# Fitting a nanobody to a putative phage metallopeptidase domain

A proline sits in a loop near the target's C-terminus, offering a rigid, nonpolar ring between an isoleucine and an aspartate. The target is a putative phage metallopeptidase domain-containing protein from Planctomycetota, and the binder is a nanobody.

Target sequence: MKGASFDFCHAIRRLCDDLTIRLPEFRHIDMDQVAIGFAQARRSVPYGLQAKLTPMRFENGNLVTRRGRHNWTIRRLFAGEQEILYILTFYLPRFQEQTFREKLITICHELYHISADFNGDIRRLGGRYHVHSHSQNEYDRQMGEFVDQYLKLNPPKELCHFLNFNFRQLEQEYGSVVGLKIPIPKMLRIPDLRTA

Starting nanobody: QVQLVESGGGLVQAGGSLRLSCAASGYTSNILIMGWFRQAPGKEREGVAAMLVDPIFTLYADSVKGRFTISRDKGKNTVYLQMDSLKPEDTATYYCAAADLNYKKSKWDHWGQGTQVTVSS

Predicted complex (target, then binder):
């Protein structure tokens, strides 16, 4: 253990696998189609992100979307033969500095952004792409309820153990914290059929 | 260098059908979309149909919707244009084109030499 490394993304994957099995609200998620990575948080970033879910598809799971007069696509990402429909990125050390409960809420929050159809789109509430279905307070309460439900089910304690540490404590225990850095794909503009 | 070779053009009576083929060779690993353009004498070149290499997405000019169908062979860089219910106004030189899609560039990078389609009335 000492002198090895802590694989952060593997730990998150194991926890998310269990969350998606135990919680009905997440049972539609196939974690084999979710890539998990981390990024280093910068002190100058104004938003203070702890995690982010990146969809690999557009509205209704379409590979193509129309914006203005142009069509856009995203280059698909594969792990072996498995298409990746979502990228879940954790910003370290910022995510790890949260409390145990806050870390679980953050994870549930990002998983909840996954479309109920699990089609590579985000969850669309009230027909709006980026808007929560309820007030911010109601949304936070809902994520807390998912966390309480999960913990009430007495999941294997080893899955959440790393959530008790801050980032420095992980480094002290394991020597280094490692994981996968996944570049976020950019939208690609499809040339139209007008005169070339 | 990508090379595009068209075939299947010819003379046909109005109401008839033709099938055009376009084979891509060379450094094709970055090609994501292939398509067909046409140019009649005295007119600007216009787009006819296009598809992503994967057949999930297709585009058609309004003037050919329902009459023309673009398709491809799986495992080959070959696209086809099935042209049905041909009209005299479809008479043109037909060009195959391909694009290397990227974030900053949205244009048809590669062109064939063209094949003539003539529709007699």

Every structure and outcome here is a prediction from a modeled interface, not a measurement. Numbering runs sequentially along each chain, without an antibody scheme.

In the starting design, our first lead, binder Ile33 and Trp108 rest against target Pro191. The nanobody's third binding loop, CDR3, follows target Lys186, Leu188 and Arg189, while CDR2 reaches target Val64, Asn71 and Arg76.

## Round 1: lysine in place of Ser106

This CDR3 change ranks lower than the current lead and is dropped. Both side chains lie against target Arg189, so the likely cost is bringing two positive charges together.

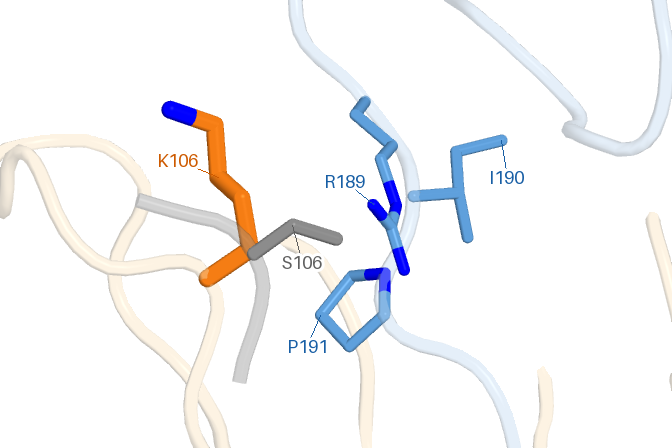
Lysine (new, orange) in place of Ser106 (old, gray), with target Arg189, Ile190 and Pro191 in blue. Each close-up shows one of several predicted models, with close polar atoms joined by dashes; the text follows the consensus of the predictions, so the two can differ.

## Round 2: lysine in place of Ala50

With this CDR2 change, the design underperforms badly in silico. Alanine only grazes target Leu193, and the variant cannot be placed reliably on the target. A long, charged side chain probably fits poorly beside that leucine, and Ala50 stays.

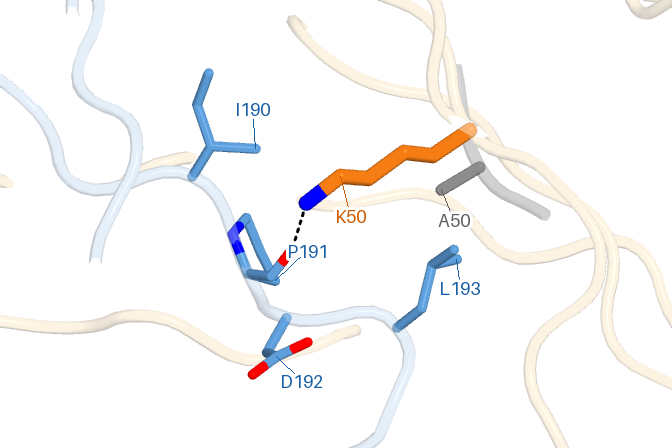
Lysine in place of Ala50, with target Ile190 through Leu193.

## Round 3: tryptophan in place of Tyr103

Enlarging this CDR3 ring leaves the ranking about level, so tyrosine remains. Either ring leans on target Lys186. Binder Ala99 gains contact with target Pro191, to no evident benefit.

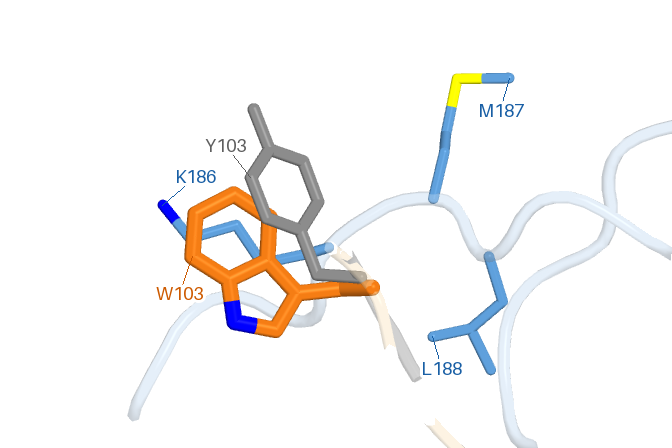
Tryptophan in place of Tyr103, with target Lys186, Met187 and Leu188.

## Round 4: phenylalanine in place of Leu52, isoleucine in place of Leu101

The pair ranks far lower and is discarded. In the current lead, Leu52 of CDR2 brushes target Val64, and Leu101 of CDR3 sits against target Leu188. The variant has no trustworthy pose. Both positions stay hydrophobic, which suggests a shape problem, though either change could be responsible.

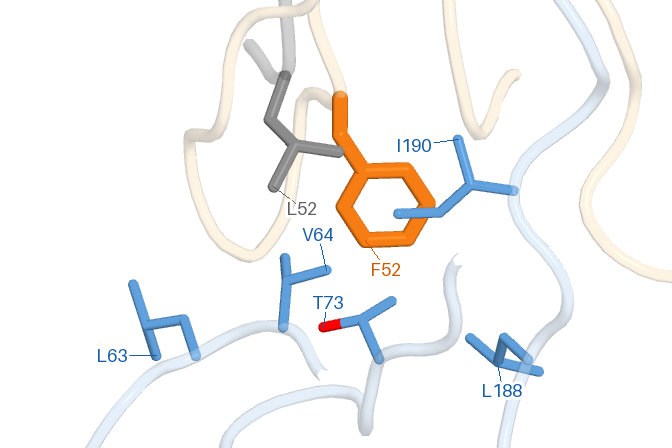
Phenylalanine in place of Leu52, with target Val64, Thr73, Leu188 and Ile190.

## Round 5: glycine in place of Pro55

This CDR2 variant outperforms the current lead in silico and replaces it. Proline makes no steady target contact, while glycine lightly touches target Leu63 and Arg76. Binder Ala99 also meets target Pro191, but that contact brings no gain in round 3. Perhaps the more flexible backbone lets CDR2 settle more comfortably.

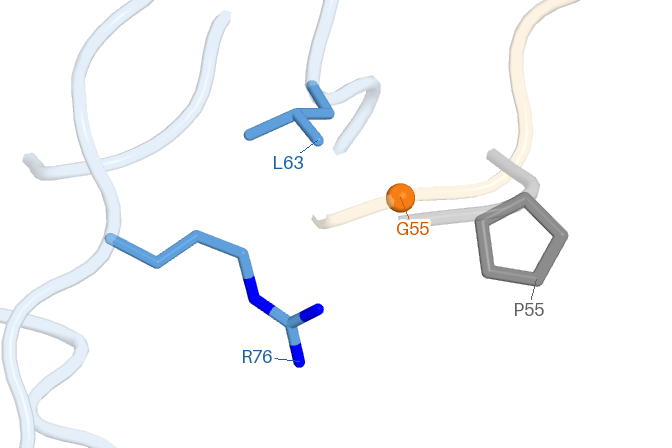
Glycine in place of Pro55, with target Leu63 and Arg76 and the old binder overlaid on the new pose.

## Round 6: valine in place of Leu101, tyrosine in place of Trp108

Together these CDR3 changes rank higher, and both join Gly55 in the current lead. Valine keeps leucine's contacts with target Arg75 and Leu188. Tyrosine, like tryptophan, lies against target Pro191, but its hydrogen bond goes to the backbone of that proline instead of target Asp192. Aromatic rings pair well with proline, and the new bond may suit this geometry, although neither change is tested alone.

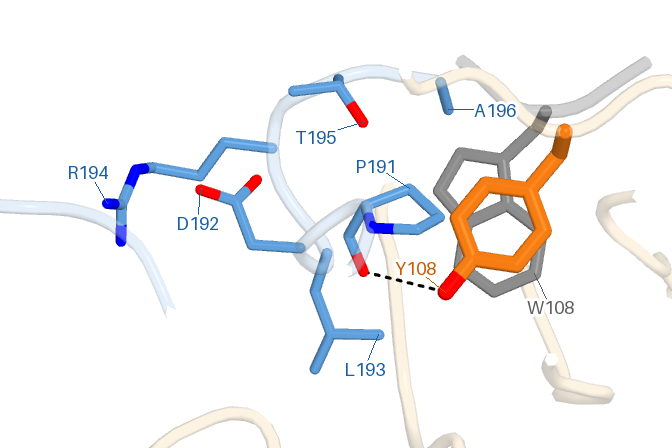
Tyrosine in place of Trp108, with target Pro191 through Ala196.

## Round 7: alanine in place of Ile33, arginine in place of Lys107

The result is roughly a tie, and neither change is kept. Alanine gives up the CDR1 isoleucine's contact with target Pro191, which either CDR3 side chain at 107 merely skims. New contacts may compensate: binder Leu32 meets target Leu188, and binder Leu52 meets target Thr73.

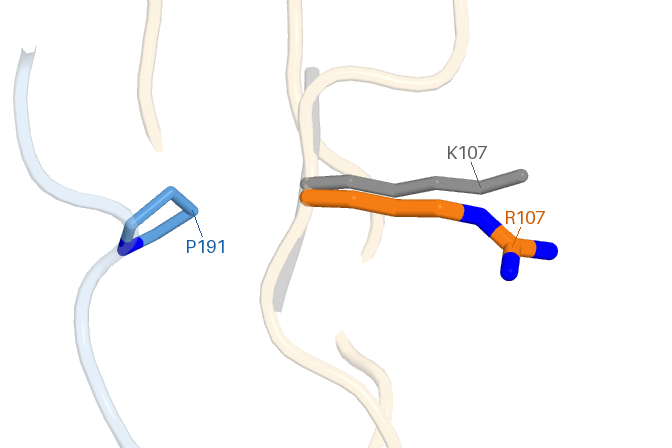
Arginine in place of Lys107, with target Pro191.

## Round 8: glycine in place of Phe57

Without this CDR2 side chain, the design ranks far lower. Phenylalanine spans target Val64, Asn71 and Ile190, whereas glycine retains only a faint touch on Val64. The ring appears to bridge two stretches of the target chain, and it stays.

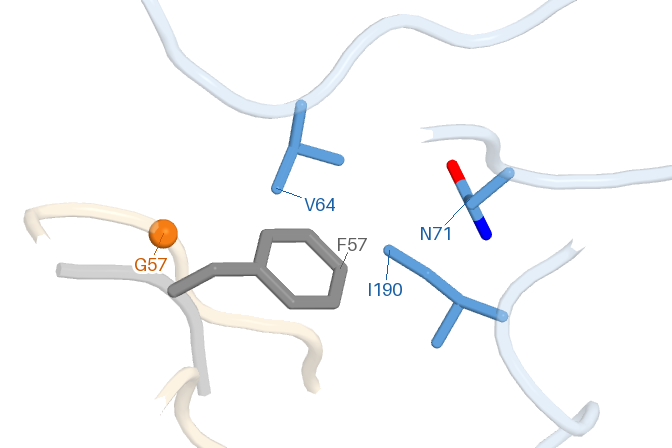
Glycine in place of Phe57, with target Val64, Asn71 and Ile190.

## Round 9: serine in place of Asn102, arginine in place of Tyr108

These CDR3 changes underperform by a wide margin in silico and are dropped. No dependable pose emerges. Asn102 hardly reaches target Leu188, while Tyr108 both covers target Pro191 and bonds to its backbone. Losing the ring is thus the likelier cause, though the pairing leaves that unproven.

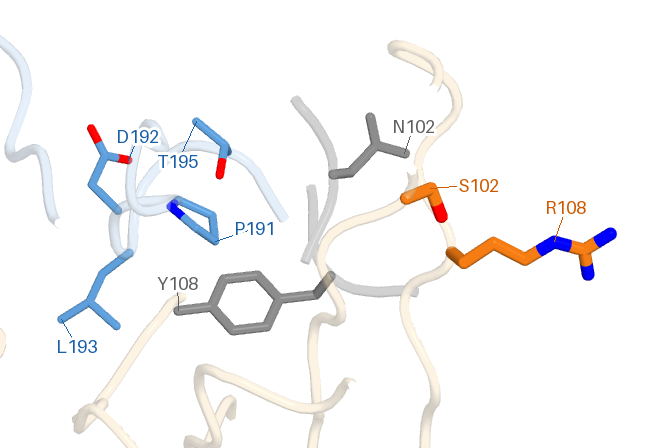
Arginine in place of Tyr108 and serine in place of Asn102, overlaid on the earlier pose with target Pro191, Asp192 and Leu193.

## Round 10: tryptophan in place of Leu32

This CDR1 variant ranks lower, so leucine stays. Leucine sits loosely near the target, while tryptophan presses on target Thr73, Leu188, Ile190 and Pro191. Meanwhile, binder Ala99, Val101 and Tyr103 lose their respective contacts with target Pro191, Leu188 and Lys186. The bulky ring seems to gain its place at CDR3's expense.

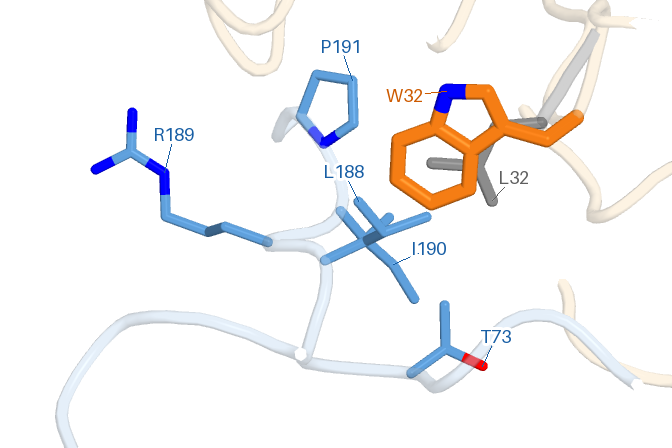
Tryptophan in place of Leu32, with target Thr73 and Leu188 through Pro191.

## Round 11: glycine in place of Val101, proline in place of Tyr103

The ranking hardly moves, and the current lead stands. In CDR3, glycine loosens the contacts with target Arg75 and Leu188, and proline keeps target Lys186 but not Leu188. Binder Ser106 loses its hydrogen bond to the backbone of target Arg189. CDR1 may make up the difference: its Asn30 and Ile31 gain backbone hydrogen bonds to target Arg75, and its Leu32 meets target Thr73.

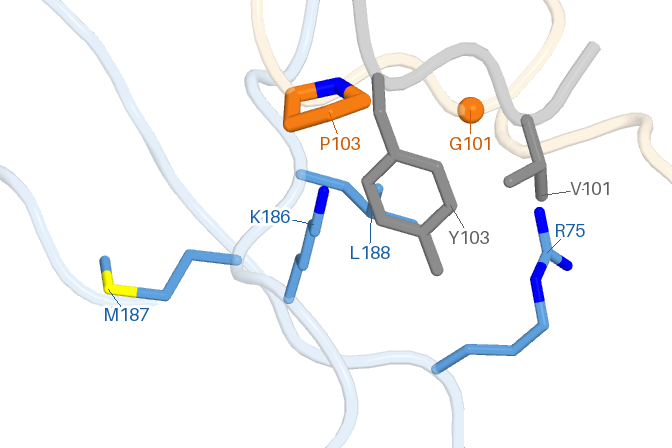
Proline in place of Tyr103 and glycine in place of Val101, with target Arg75, Lys186 and Leu188.

## Round 12: phenylalanine in place of Ile33, aspartate in place of Tyr103

This combination underperforms in silico and is set aside. Phenylalanine reaches target Ile190 as well as Pro191, but binder Leu52 loses target Ile190, and binder Tyr108 loses its hydrogen bond. Aspartate abandons target Lys186 and Leu188, while binder Lys104 comes close to the like-charged Lys186. Crowding, lost packing or repulsion could each contribute.

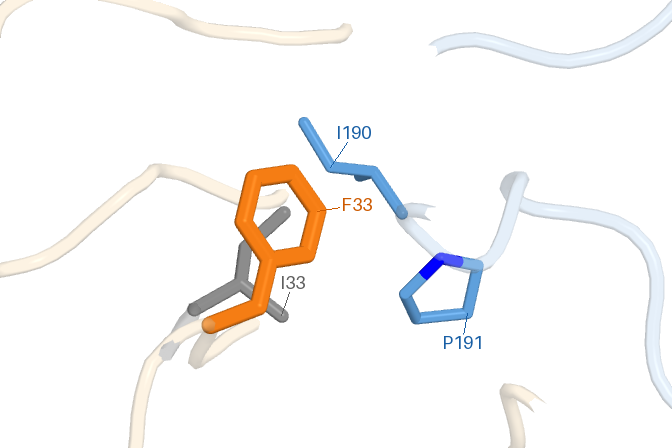
Phenylalanine in place of Ile33, with target Ile190 and Pro191.

## Round 13: valine in place of Ala50, phenylalanine in place of Leu59

The design carrying these CDR2 changes ranks far lower and is not kept. Valine meets target Leu193 more fully than alanine does. Phenylalanine keeps leucine's contact with target Leu193 but loses Asp192, and binder Phe57 leaves target Asn71. The combined bulk may shift CDR2.

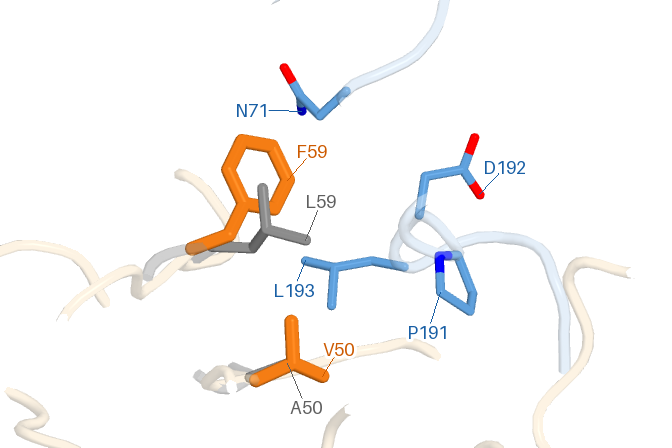
Phenylalanine in place of Leu59 and valine in place of Ala50, with target Asn71, Asp192 and Leu193.

## Round 14: leucine in place of Phe57

Leucine underperforms heavily in silico, so phenylalanine remains. It still reaches target Asn71 and Ile190 but misses Val64, and binder Asp54 loses its backbone hydrogen bond to target Arg76. Together with round 8, this suggests that the position needs the ring's breadth as well as hydrophobicity.

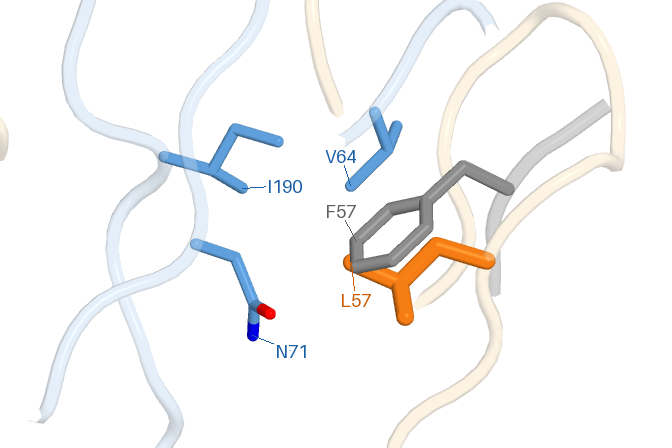
Leucine in place of Phe57, with target Val64, Asn71 and Ile190.

## Round 15: isoleucine in place of Ala50, phenylalanine in place of Asp54

This CDR2 pair ranks lower and is dropped. Isoleucine settles against target Leu193. Phenylalanine keeps aspartate's backbone hydrogen bond to target Arg76 and adds packing on target Leu63 and Thr73 through Arg76. Binder Asn30, Ile33 and Ser106 also gain contacts. However, binder Leu52 leaves target Ile190, binder Val101 leaves target Arg75, and Ser106 loses its bond to target Arg189. These losses may outweigh the gains, but the contacts alone do not settle it.

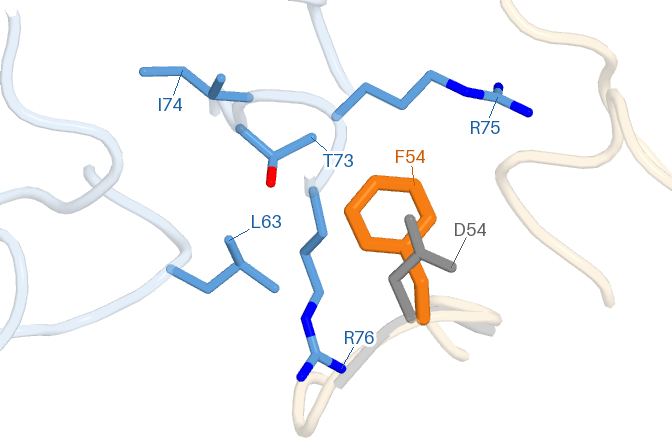
Phenylalanine in place of Asp54, with target Leu63 and Thr73 through Arg76.

## The final design

The best design is that of round 6, carrying Gly55, Val101 and Tyr108. It ranks far higher than the start, and its predicted interface is moderately confident.

Final sequence: QVQLVESGGGLVQAGGSLRLSCAASGYTSNILIMGWFRQAPGKEREGVAAMLVDGIFTLYADSVKGRFTISRDKGKNTVYLQMDSLKPEDTATYYCAAADVNYKKSKYDHWGQGTQVTVSS

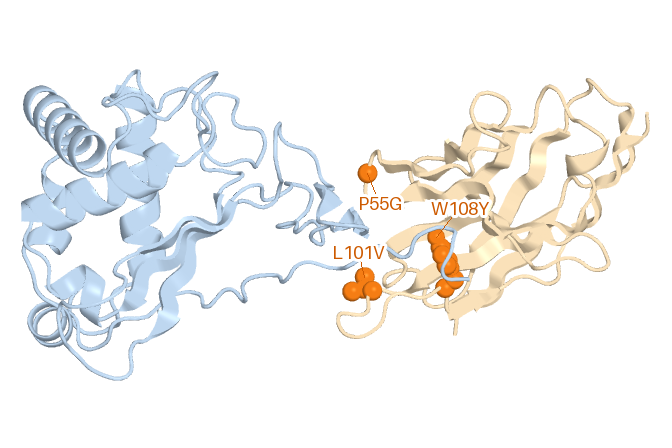
The final complex, with the target pale blue, the binder pale orange and the changed side chains as orange spheres.

## What this target wants from a binder

The predictions favor phenylalanine at binder position 57, bridging target Val64, Asn71 and Ile190. Less directly, they support an aromatic hydrogen-bond donor at 108 against target Pro191. They also prefer glycine to proline at binder position 55, and serine to lysine at 106, beside target Arg189.

Binder Val101 and Tyr103 cover target Arg75, Lys186 and Leu188, though they appear replaceable when CDR1 compensates. Binder Leu59 meets target Asp192 and Leu193, while framework Phe37 and Trp111, both untested, meet target Ala196.

The predictions argue against positive charge at binder positions 50 and 106, a smaller side chain at 57, and tryptophan at 32. Every variant enlarging 33, 50, 52, 54 or 59 also ranks lower, although mostly in paired changes. On this modeled surface, bulk that adds contacts in one place often costs contacts in another.